# Reading a nanobody interface on a Halovivax stress protein, mutation by mutation

The starting design is a nanobody modeled against a UspA-like universal stress protein from Halovivax.

Target sequence: MYDAILAATDGSDGAAAALEHAIALGETTGATVHVVTVVESTDNPMKFGTAEVDELNRAAEEIVDEIVDAYDGEGVDITGDVRRGRPSEALRAYAEEADVDLIVVGERGAGGVAGALLGSTADRLSRTATVPVTVVPVEAE

Starting nanobody: QVQLVESGGGLVQVGGSLRLSCVVSGSVRNIISVGWYRQAPGKRREMVADITRSGFLVYAGSVKGRFTISRDNAKKTSYLQMNNVKPEDTGVYYCRLWGLRIYWGQGTQVTVSS

Folding the sequences together gives this model.
Amino acid sequence: MYDAILAATDGSDGAAAALEHAIALGETTGATVHVVTVVESTDNPMKFGTAEVDELNRAAEEIVDEIVDAYDGEGVDITGDVRRGRPSEALRAYAEEADVDLIVVGERGAGGVAGALLGSTADRLSRTATVPVTVVPVEAE
Amino acid sequence: QVQLVESGGGLVQVGGSLRLSCVVSGSVRNIISVGWYRQAPGKRREMVADITRSGFLVYAGSVKGRFTISRDNAKKTSYLQMNNVKPEDTGVYYCRLWGLRIYWGQGTQVTVSS
Repeated sequence: MYDAILAATDGSDGAAAALEHAIALGETTGATVHVVTVVESTDNPMKFGTAEVDELNRAAEEIVDEIVDAYDGEGVDITGDVRRGRPSEALRAYAEEADVDLIVVGERGAGGVAGALLGSTADRLSRTATVPVTVVPVEAE
Repeated sequence: QVQLVESGGGLVQVGGSLRLSCVVSGSVRNIISVGWYRQAPGKRREMVADITRSGFLVYAGSVKGRFTISRDNAKKTSYLQMNNVKPEDTGVYYCRLWGLRIYWGQGTQVTVSS
């Protein structure tokens, strides 16, 4: 049914719920789960050098690596990546590049490790994505 | 069953220190991170500090330099050392364990008084 599932994460409760859902689908369908974190760049390029973005990118890479390592050998094929840019744009681009069949995101991000805002991303993706988007509620444990 | 039990909360004076502990009972596989979150009245729960399985440390900007997260894997315990506390640090502090799913403690109240 699915061959590749994209799970967007920022380490928040919403992202954790989305990841859990994506992992369960991957285990059931045999799909590869792609864990992707987007480090959001500022709208004011004159205000910052690359140092703050590099620190956020390093934190995002550590979390993504920990996720991949934690699920390695758990009956799911999992890979991770960190992208820079606007979350909805970067996630759509990733989905196209990797031939993703399903995008799984949390209903709301709480500014976890990477600081991404998943709530507005979910809204934008649900309107613009060319593949199904599953939005996972935070309170539905 | 997995349970997280926080302790060490209470009343502390501005500029003072407090140490929170979180003991994990039960077995958790696939641990990604252990962390501390807090919720002030009328606000959303926010990350305070997090430590990954490999030891990578993340702090909220508002607590960096004042709070320190650590863990003792043999005791299945994580700690949050709160130094130079401020009124804005008041809230309920929750231990969080991110494994195959997210586990929360019941919370411990920290109140910073002038």

Numbering runs sequentially along each chain, without an antibody numbering scheme. The nanobody sits on a largely helical, acidic surface. Its CDR1 and CDR2 loops lie along the target helix bearing Glu62, Glu66 and Ala70, while CDR3 reaches toward the helix bearing Asp13, Ala16 and Glu20. From CDR3, Trp98 rests against the target's Gly11, Ala16, Ile63 and Ile67.

All structures here are computed, as are their consequences for binding, and none has been checked by experiment. Each trial mutates the parent, meaning the best nanobody so far, and is compared with it.

## Trial 1: tyrosine in place of Ile102

Ile102, in CDR3, rests against the target's Ala16. With tyrosine here, the nanobody is predicted to bind worse, and the model finds no reliable placement for it. A large ring may not fit so close to the target helix.

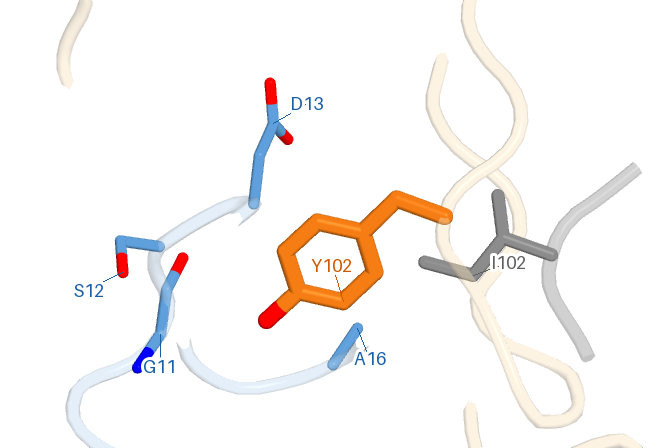
Tyrosine in place of Ile102 near the target's Asp13 and Ala16, with the old side chain gray, the new one orange and target residues blue. These views use one predicted model apiece and draw its polar contacts as dashes; the description keeps to bonds found in a majority of the models.

## Trial 2: histidine in place of Arg29, asparagine in place of Ile102

In CDR1, Arg29 forms a salt bridge with the target's Glu74, while Ile102 touches the target's Ala16. The calculation disfavors the pair and leaves the docking uncertain. Histidine is usually uncharged and asparagine is polar, so either a lost charge pair or a lost nonpolar contact could be responsible.

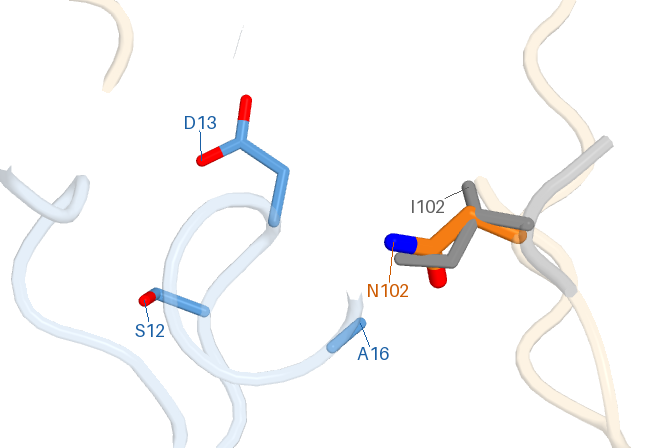
Asparagine in place of Ile102, beside the target's Ser12, Asp13 and Ala16.

## Trial 3: glycine in place of Arg53, proline in place of Arg101

Both arginines form salt bridges, Arg53 of CDR2 with the target's Glu66 and Arg101 of CDR3 with its Glu20. Predicted binding is about the same, and the parent stays. The replacements hardly reach those glutamates, though the binder's Ser54 gains a hydrogen bond to the target's Glu62. The bridges may be worth little, as is common where water competes for the charges.

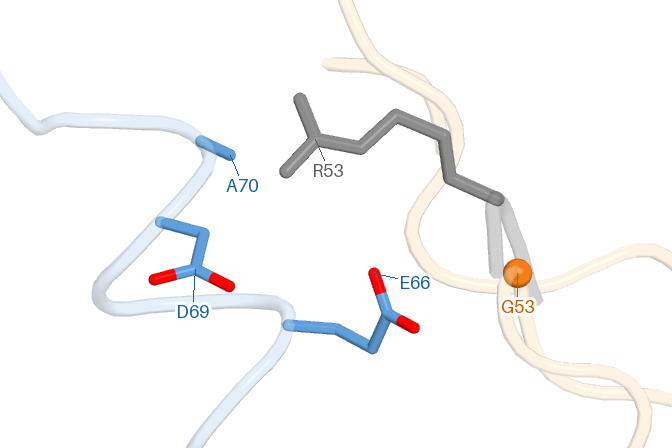
Glycine in place of Arg53, with the target's Glu66, Asp69 and Ala70.

## Trial 4: leucine in place of Ile32

Ile32 of CDR1 nestles against the target's Glu66, Ile67 and Ala70. The leucine variant is expected to be a weaker binder, with no dependable docked structure. The two residues are equal in size but branch at different carbons, which suggests that shape matters here.

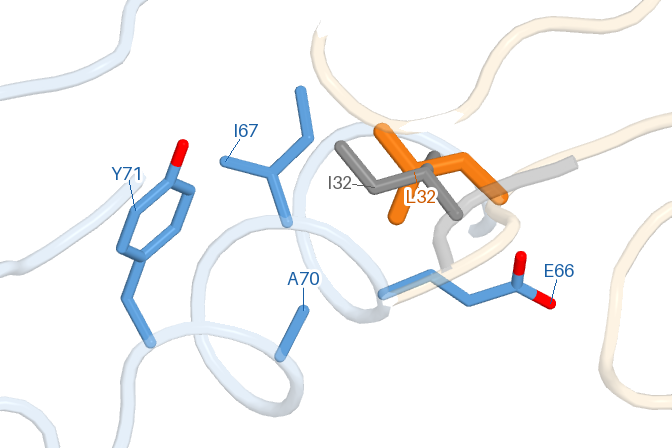
Leucine in place of Ile32, facing the target's Glu66, Ile67, Ala70 and Tyr71.

## Trial 5: asparagine in place of Ser54, tyrosine in place of Arg101

Ser54, in CDR2, hydrogen-bonds to the target's Glu66 through both backbone and side chain, and Arg101 pairs with the target's Glu20. This variant is less likely to bind, by the model, which cannot place it securely. Disturbing the serine's bonds is a plausible cause, but the bulky tyrosine could also contribute.

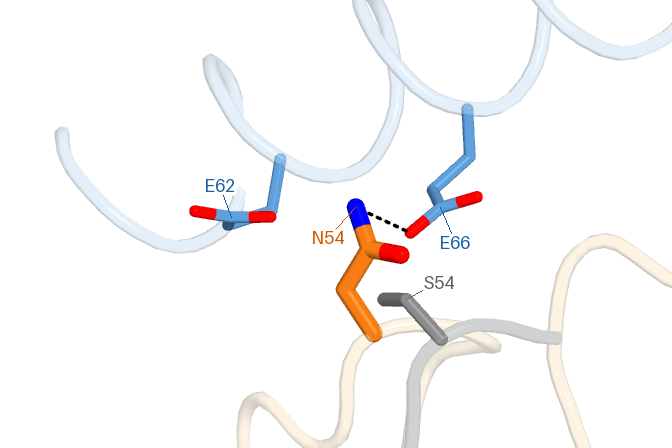
Asparagine in place of Ser54, near the target's Glu62 and Glu66.

## Trial 6: alanine in place of Thr52

Thr52 of CDR2 lies against the target's Glu66. Alanine is disfavored by the calculation, and the complex is poorly defined. Trimming away threonine's methyl and hydroxyl groups may leave the glutamate less snugly held.

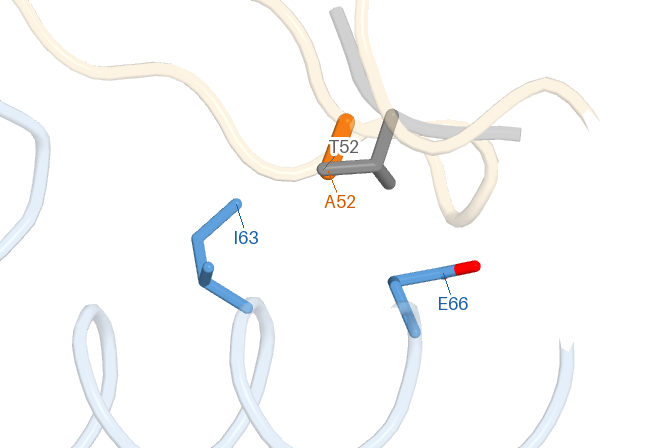
Alanine in place of Thr52, beside the target's Ile63 and Glu66.

## Trial 7: valine in place of Asn30

Asn30, in CDR1, touches the target's Ala70 and hydrogen-bonds to that residue's backbone and to Glu74. Valine leaves expected binding essentially unchanged and is not carried forward. It still touches Ala70, but the hydrogen bonds go, as does the contact between the binder's Ile32 and Ala70. A compact nonpolar side chain apparently serves about as well.

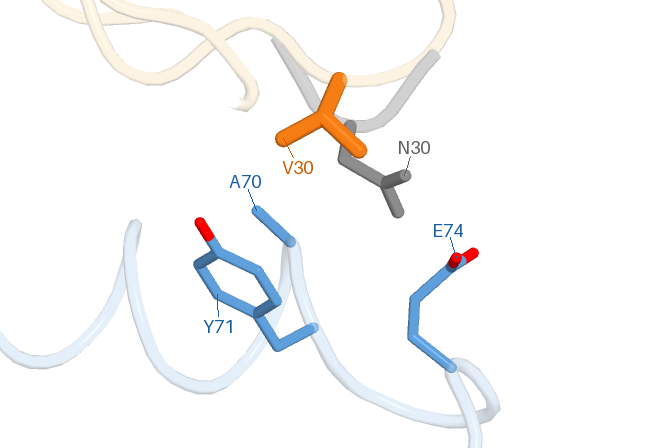
Valine in place of Asn30, with the target's Ala70, Tyr71 and Glu74.

## Trial 8: arginine in place of Phe56

The ring of Phe56, in CDR2, covers the target's Arg58, Ala59 and Glu62. With arginine, the design is predicted to bind worse and has no convincing placement. A flexible, charged side chain may be a poor substitute for a flat ring on this stretch of helix.

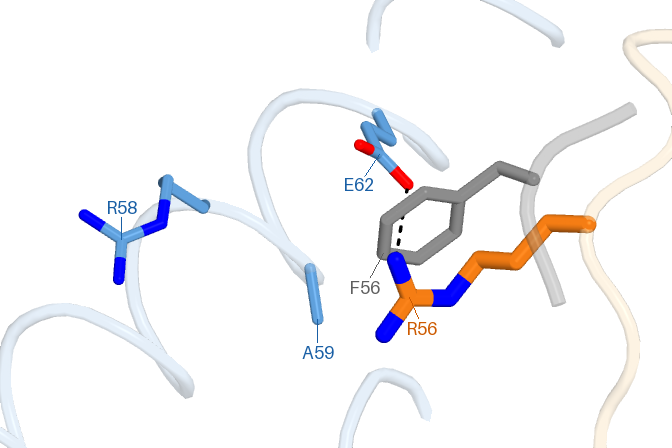
Arginine in place of Phe56, opposite the target's Arg58, Ala59 and Glu62.

## Trial 9: aspartate in place of Asn30, lysine in place of Phe56

Asn30 bonds to the target's Ala70 and Glu74, and Phe56 lies over its Arg58, Ala59 and Glu62. A weaker binder is expected from this combination, whose docking is unresolved. Aspartate could repel Glu74, and lysine gives up the ring, but their effects cannot be separated.

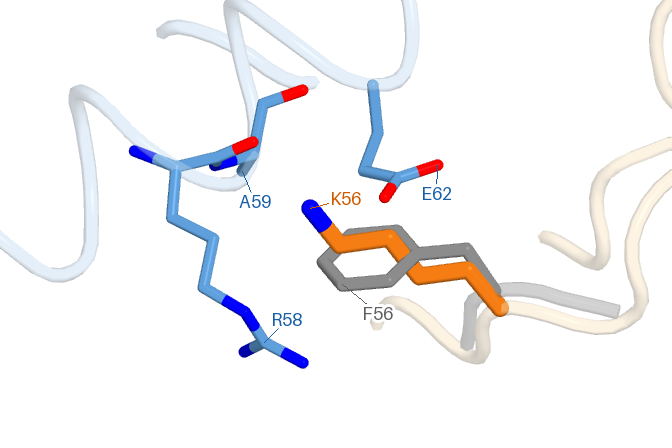
Lysine in place of Phe56, overlaid on the parent's pose near the target's Arg58, Ala59 and Glu62.

## Trial 10: arginine in place of Phe56, arginine in place of Leu100

Phe56 again starts against the target's Arg58, Ala59 and Glu62. Leu100, in CDR3, touches the target's Tyr71 and hydrogen-bonds to it through the backbone. The double mutant is predicted to bind better and becomes the parent.

Arg56 forms a salt bridge with the target's Glu62, and Arg100 forms one with its Glu27 while still leaning on Tyr71. The whole nanobody shifts. Its Asn30 now meets Tyr71, and its Arg53 trades the Glu66 bridge for contact with Asp69 and Ala70. Its Ile32 leaves Ala70, and the framework residue Trp104 leaves the target's Asp13.

Since Arg56 alone is disfavored, Arg100 makes the difference in this pairing, perhaps by helping the nanobody settle differently. Arg100 is not tested alone.

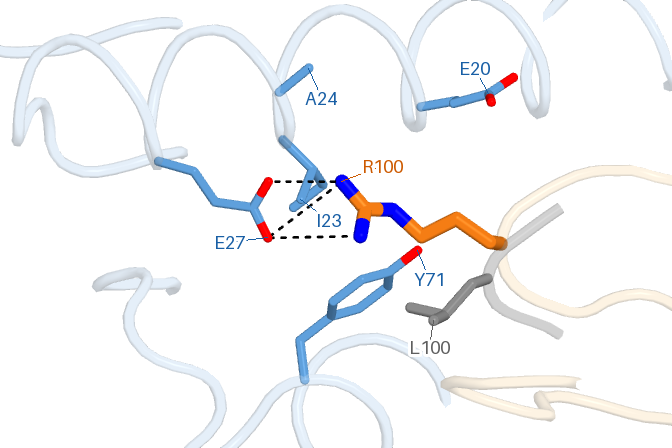
Arginine in place of Leu100, among the target's Glu20, Ile23, Ala24, Glu27 and Tyr71.

## Trial 11: proline in place of Ser54

In the new parent, Ser54 retains its backbone and side-chain hydrogen bonds to the target's Glu66. Proline makes the design far less likely to bind, by the model, and no trustworthy complex emerges. It has neither a backbone NH nor a hydroxyl to offer, and it may also distort the loop.

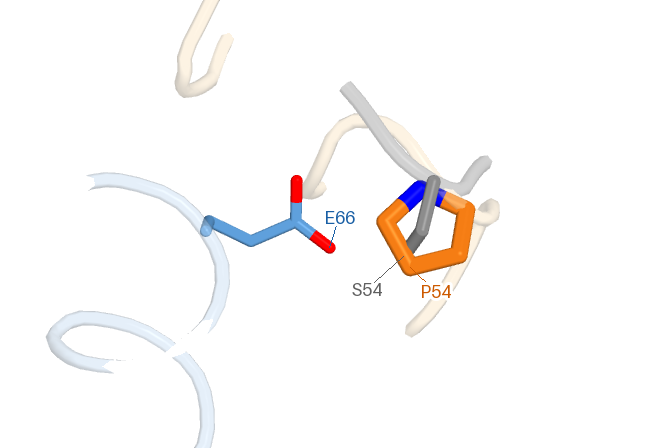
Proline in place of Ser54, next to the target's Glu66.

## Trial 12: tyrosine in place of Ile102

Ile102 now touches the target's Asp13 as well as Ala16. The calculation strongly disfavors tyrosine and again cannot settle on a placement. The same direction of effect in both parents supports the idea that room here is limited.

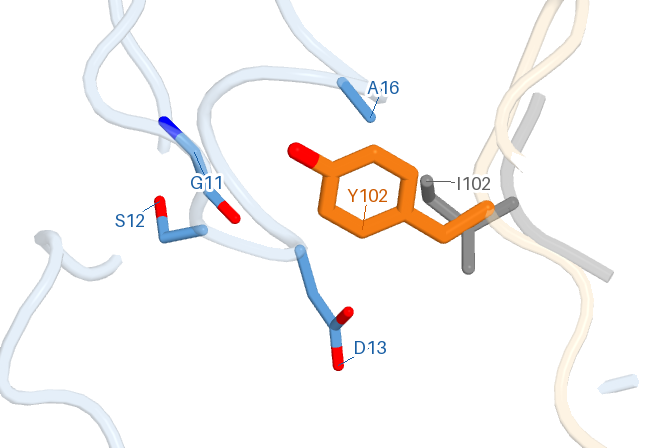
Tyrosine in place of Ile102, with the target's Gly11, Ser12, Asp13 and Ala16.

## Trial 13: glycine in place of Arg53, lysine in place of Ser54

Arg53 lies against the target's Asp69 and Ala70, and Ser54 holds its Glu66. The result is expected to be a much weaker binder, with uncertain docking. Gly53 was tolerated in an earlier pair, whereas every variant lacking Ser54 has fared poorly. That points toward the lysine, though it does not isolate it.

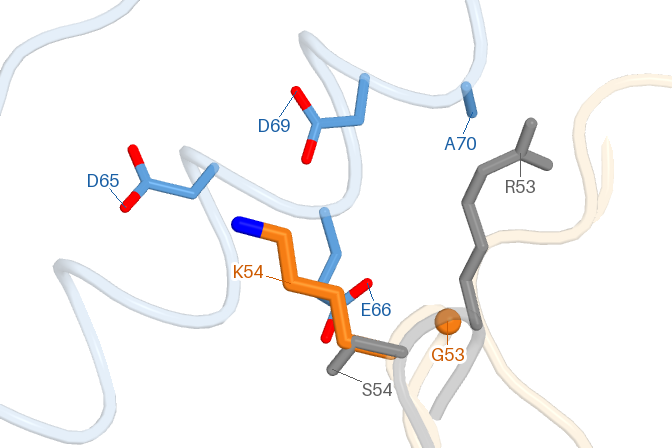
Glycine in place of Arg53 and lysine in place of Ser54, overlaid on the parent's pose near the target's Glu66, Asp69 and Ala70.

## Trial 14: tyrosine in place of Arg56

Arg56 lies along the target's Glu62 and forms a salt bridge with it. Tyrosine is favored by the calculation, and this variant becomes the parent. The ring covers the target's Ala59 and Glu62, and the binder's Trp104 returns to Asp13. Meanwhile the binder's Thr52 loses a hydrogen bond to Glu66, and its Arg53 leaves Asp69 and Ala70. As trial 8 suggested, an aromatic face seems to suit this patch better than a positive charge.

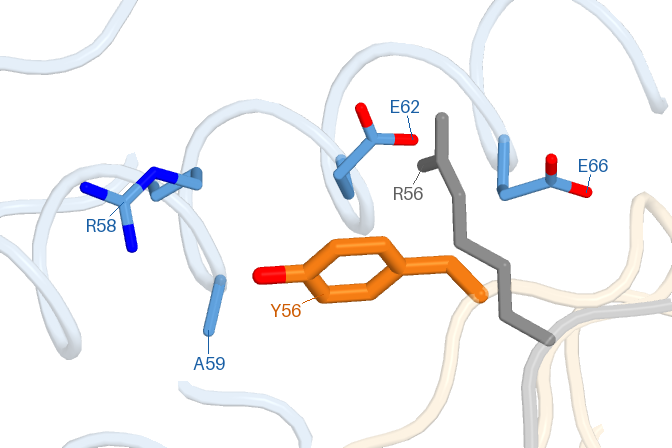
Tyrosine in place of Arg56, against the target's Arg58, Ala59, Glu62 and Glu66.

## Trial 15: lysine in place of Asn30

Asn30 hydrogen-bonds to the backbone of the target's Ala70 and touches its Tyr71. The lysine variant is predicted to bind worse. It reaches out to the target's Glu74 and forms a salt bridge, giving up both earlier contacts. Valine stayed against Ala70 and was tolerated, so remaining close to the helix may matter more than pairing charges.

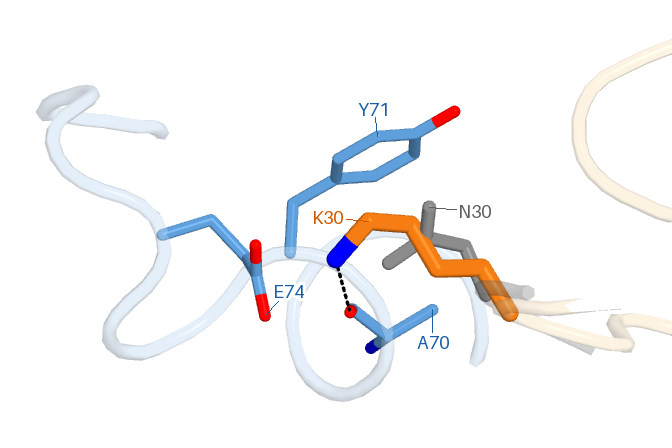
Lysine in place of Asn30, near the target's Ala70, Tyr71 and Glu74.

## Trial 16: isoleucine in place of Val58

The binder's Val58, in CDR2, has no persistent contact with the target in this parent. With isoleucine the design is more likely to bind, by the model, and the mutation is kept. The new side chain reaches the target's Ile63. One extra carbon probably closes a small nonpolar gap while preserving valine's branching near the backbone.

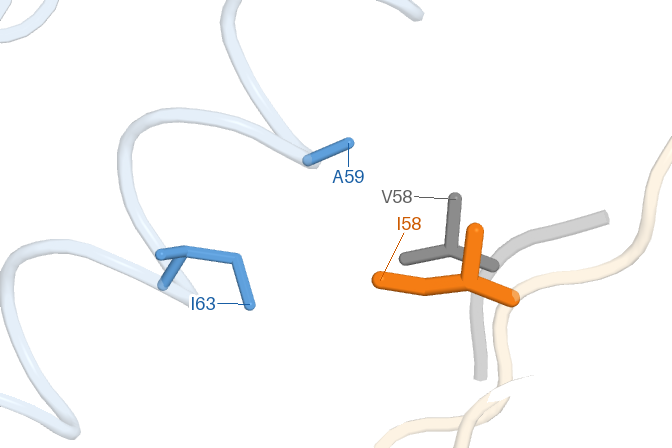
Isoleucine in place of the binder's Val58, beside the target's Ala59 and Ile63.

## Trial 17: aspartate in place of Arg100

Arg100 pairs with the target's Glu27 and leans on its Tyr71. Reversing the charge makes little difference to predicted binding, and the parent is retained. Aspartate only grazes the target's Glu20 and Tyr71. The contacts do not explain this tolerance, which warns against crediting the gain in trial 10 to the Glu27 bridge alone.

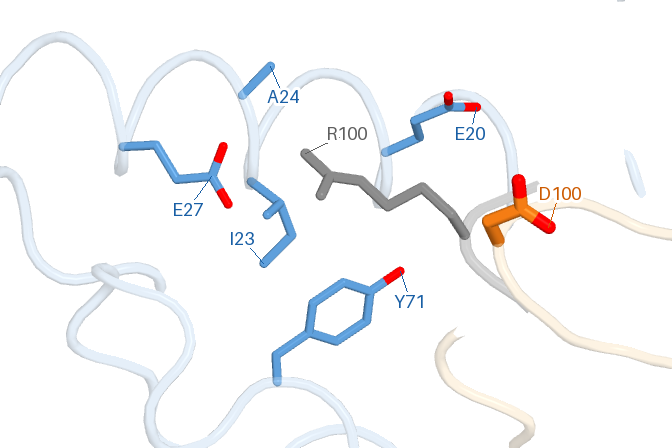
Aspartate in place of Arg100, among the target's Glu20, Ile23, Ala24, Glu27 and Tyr71.

## The resulting design

The best design is the one from trial 16, with tyrosine in place of Phe56, isoleucine in place of Val58 and arginine in place of Leu100. It is predicted to bind far better than the starting nanobody, although the modeled interface is only moderately certain.

Final nanobody: QVQLVESGGGLVQVGGSLRLSCVVSGSVRNIISVGWYRQAPGKRREMVADITRSGYLIYAGSVKGRFTISRDNAKKTSYLQMNNVKPEDTGVYYCRLWGRRIYWGQGTQVTVSS

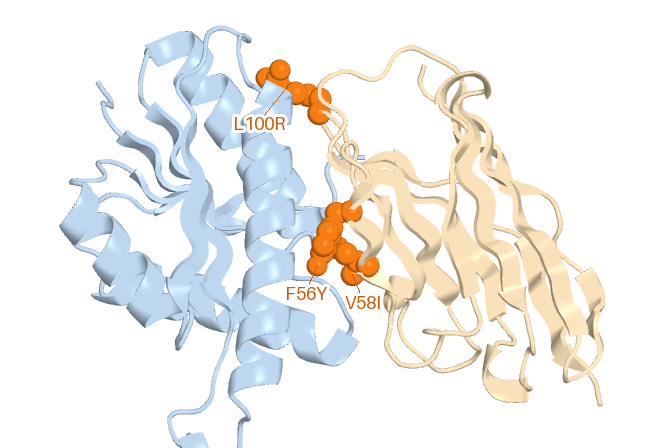
The whole final complex, with the target pale blue, the nanobody pale orange and the side chains that differ from the start shown as orange spheres.

## What this target wants from a binder

The predictions favor close-fitting side chains along the target's helices: an aromatic ring at binder position 56 over Ala59 and Glu62, isoleucine at 58 against Ile63, and isoleucine at 32 against Glu66 and Ile67. They also favor keeping the binder's Thr52 and Ser54 around Glu66, a compact residue at 30, and Ile102 against Asp13 and Ala16. The binder's Trp98 spans the two helices, and its Arg96 and Trp104 engage Asp13, but these positions are never varied.

Although the surface is acidic, the calculations do not reliably reward positive charge. Arginine at binder position 100 belongs to the best design, yet aspartate does about as well there, and the salt bridges from Arg53 and Arg101 appear dispensable in the starting design. The predictions argue against tyrosine at 102, leucine at 32, alanine at 52, replacing Ser54, and giving up close packing at 30 or 56 to gain a salt bridge.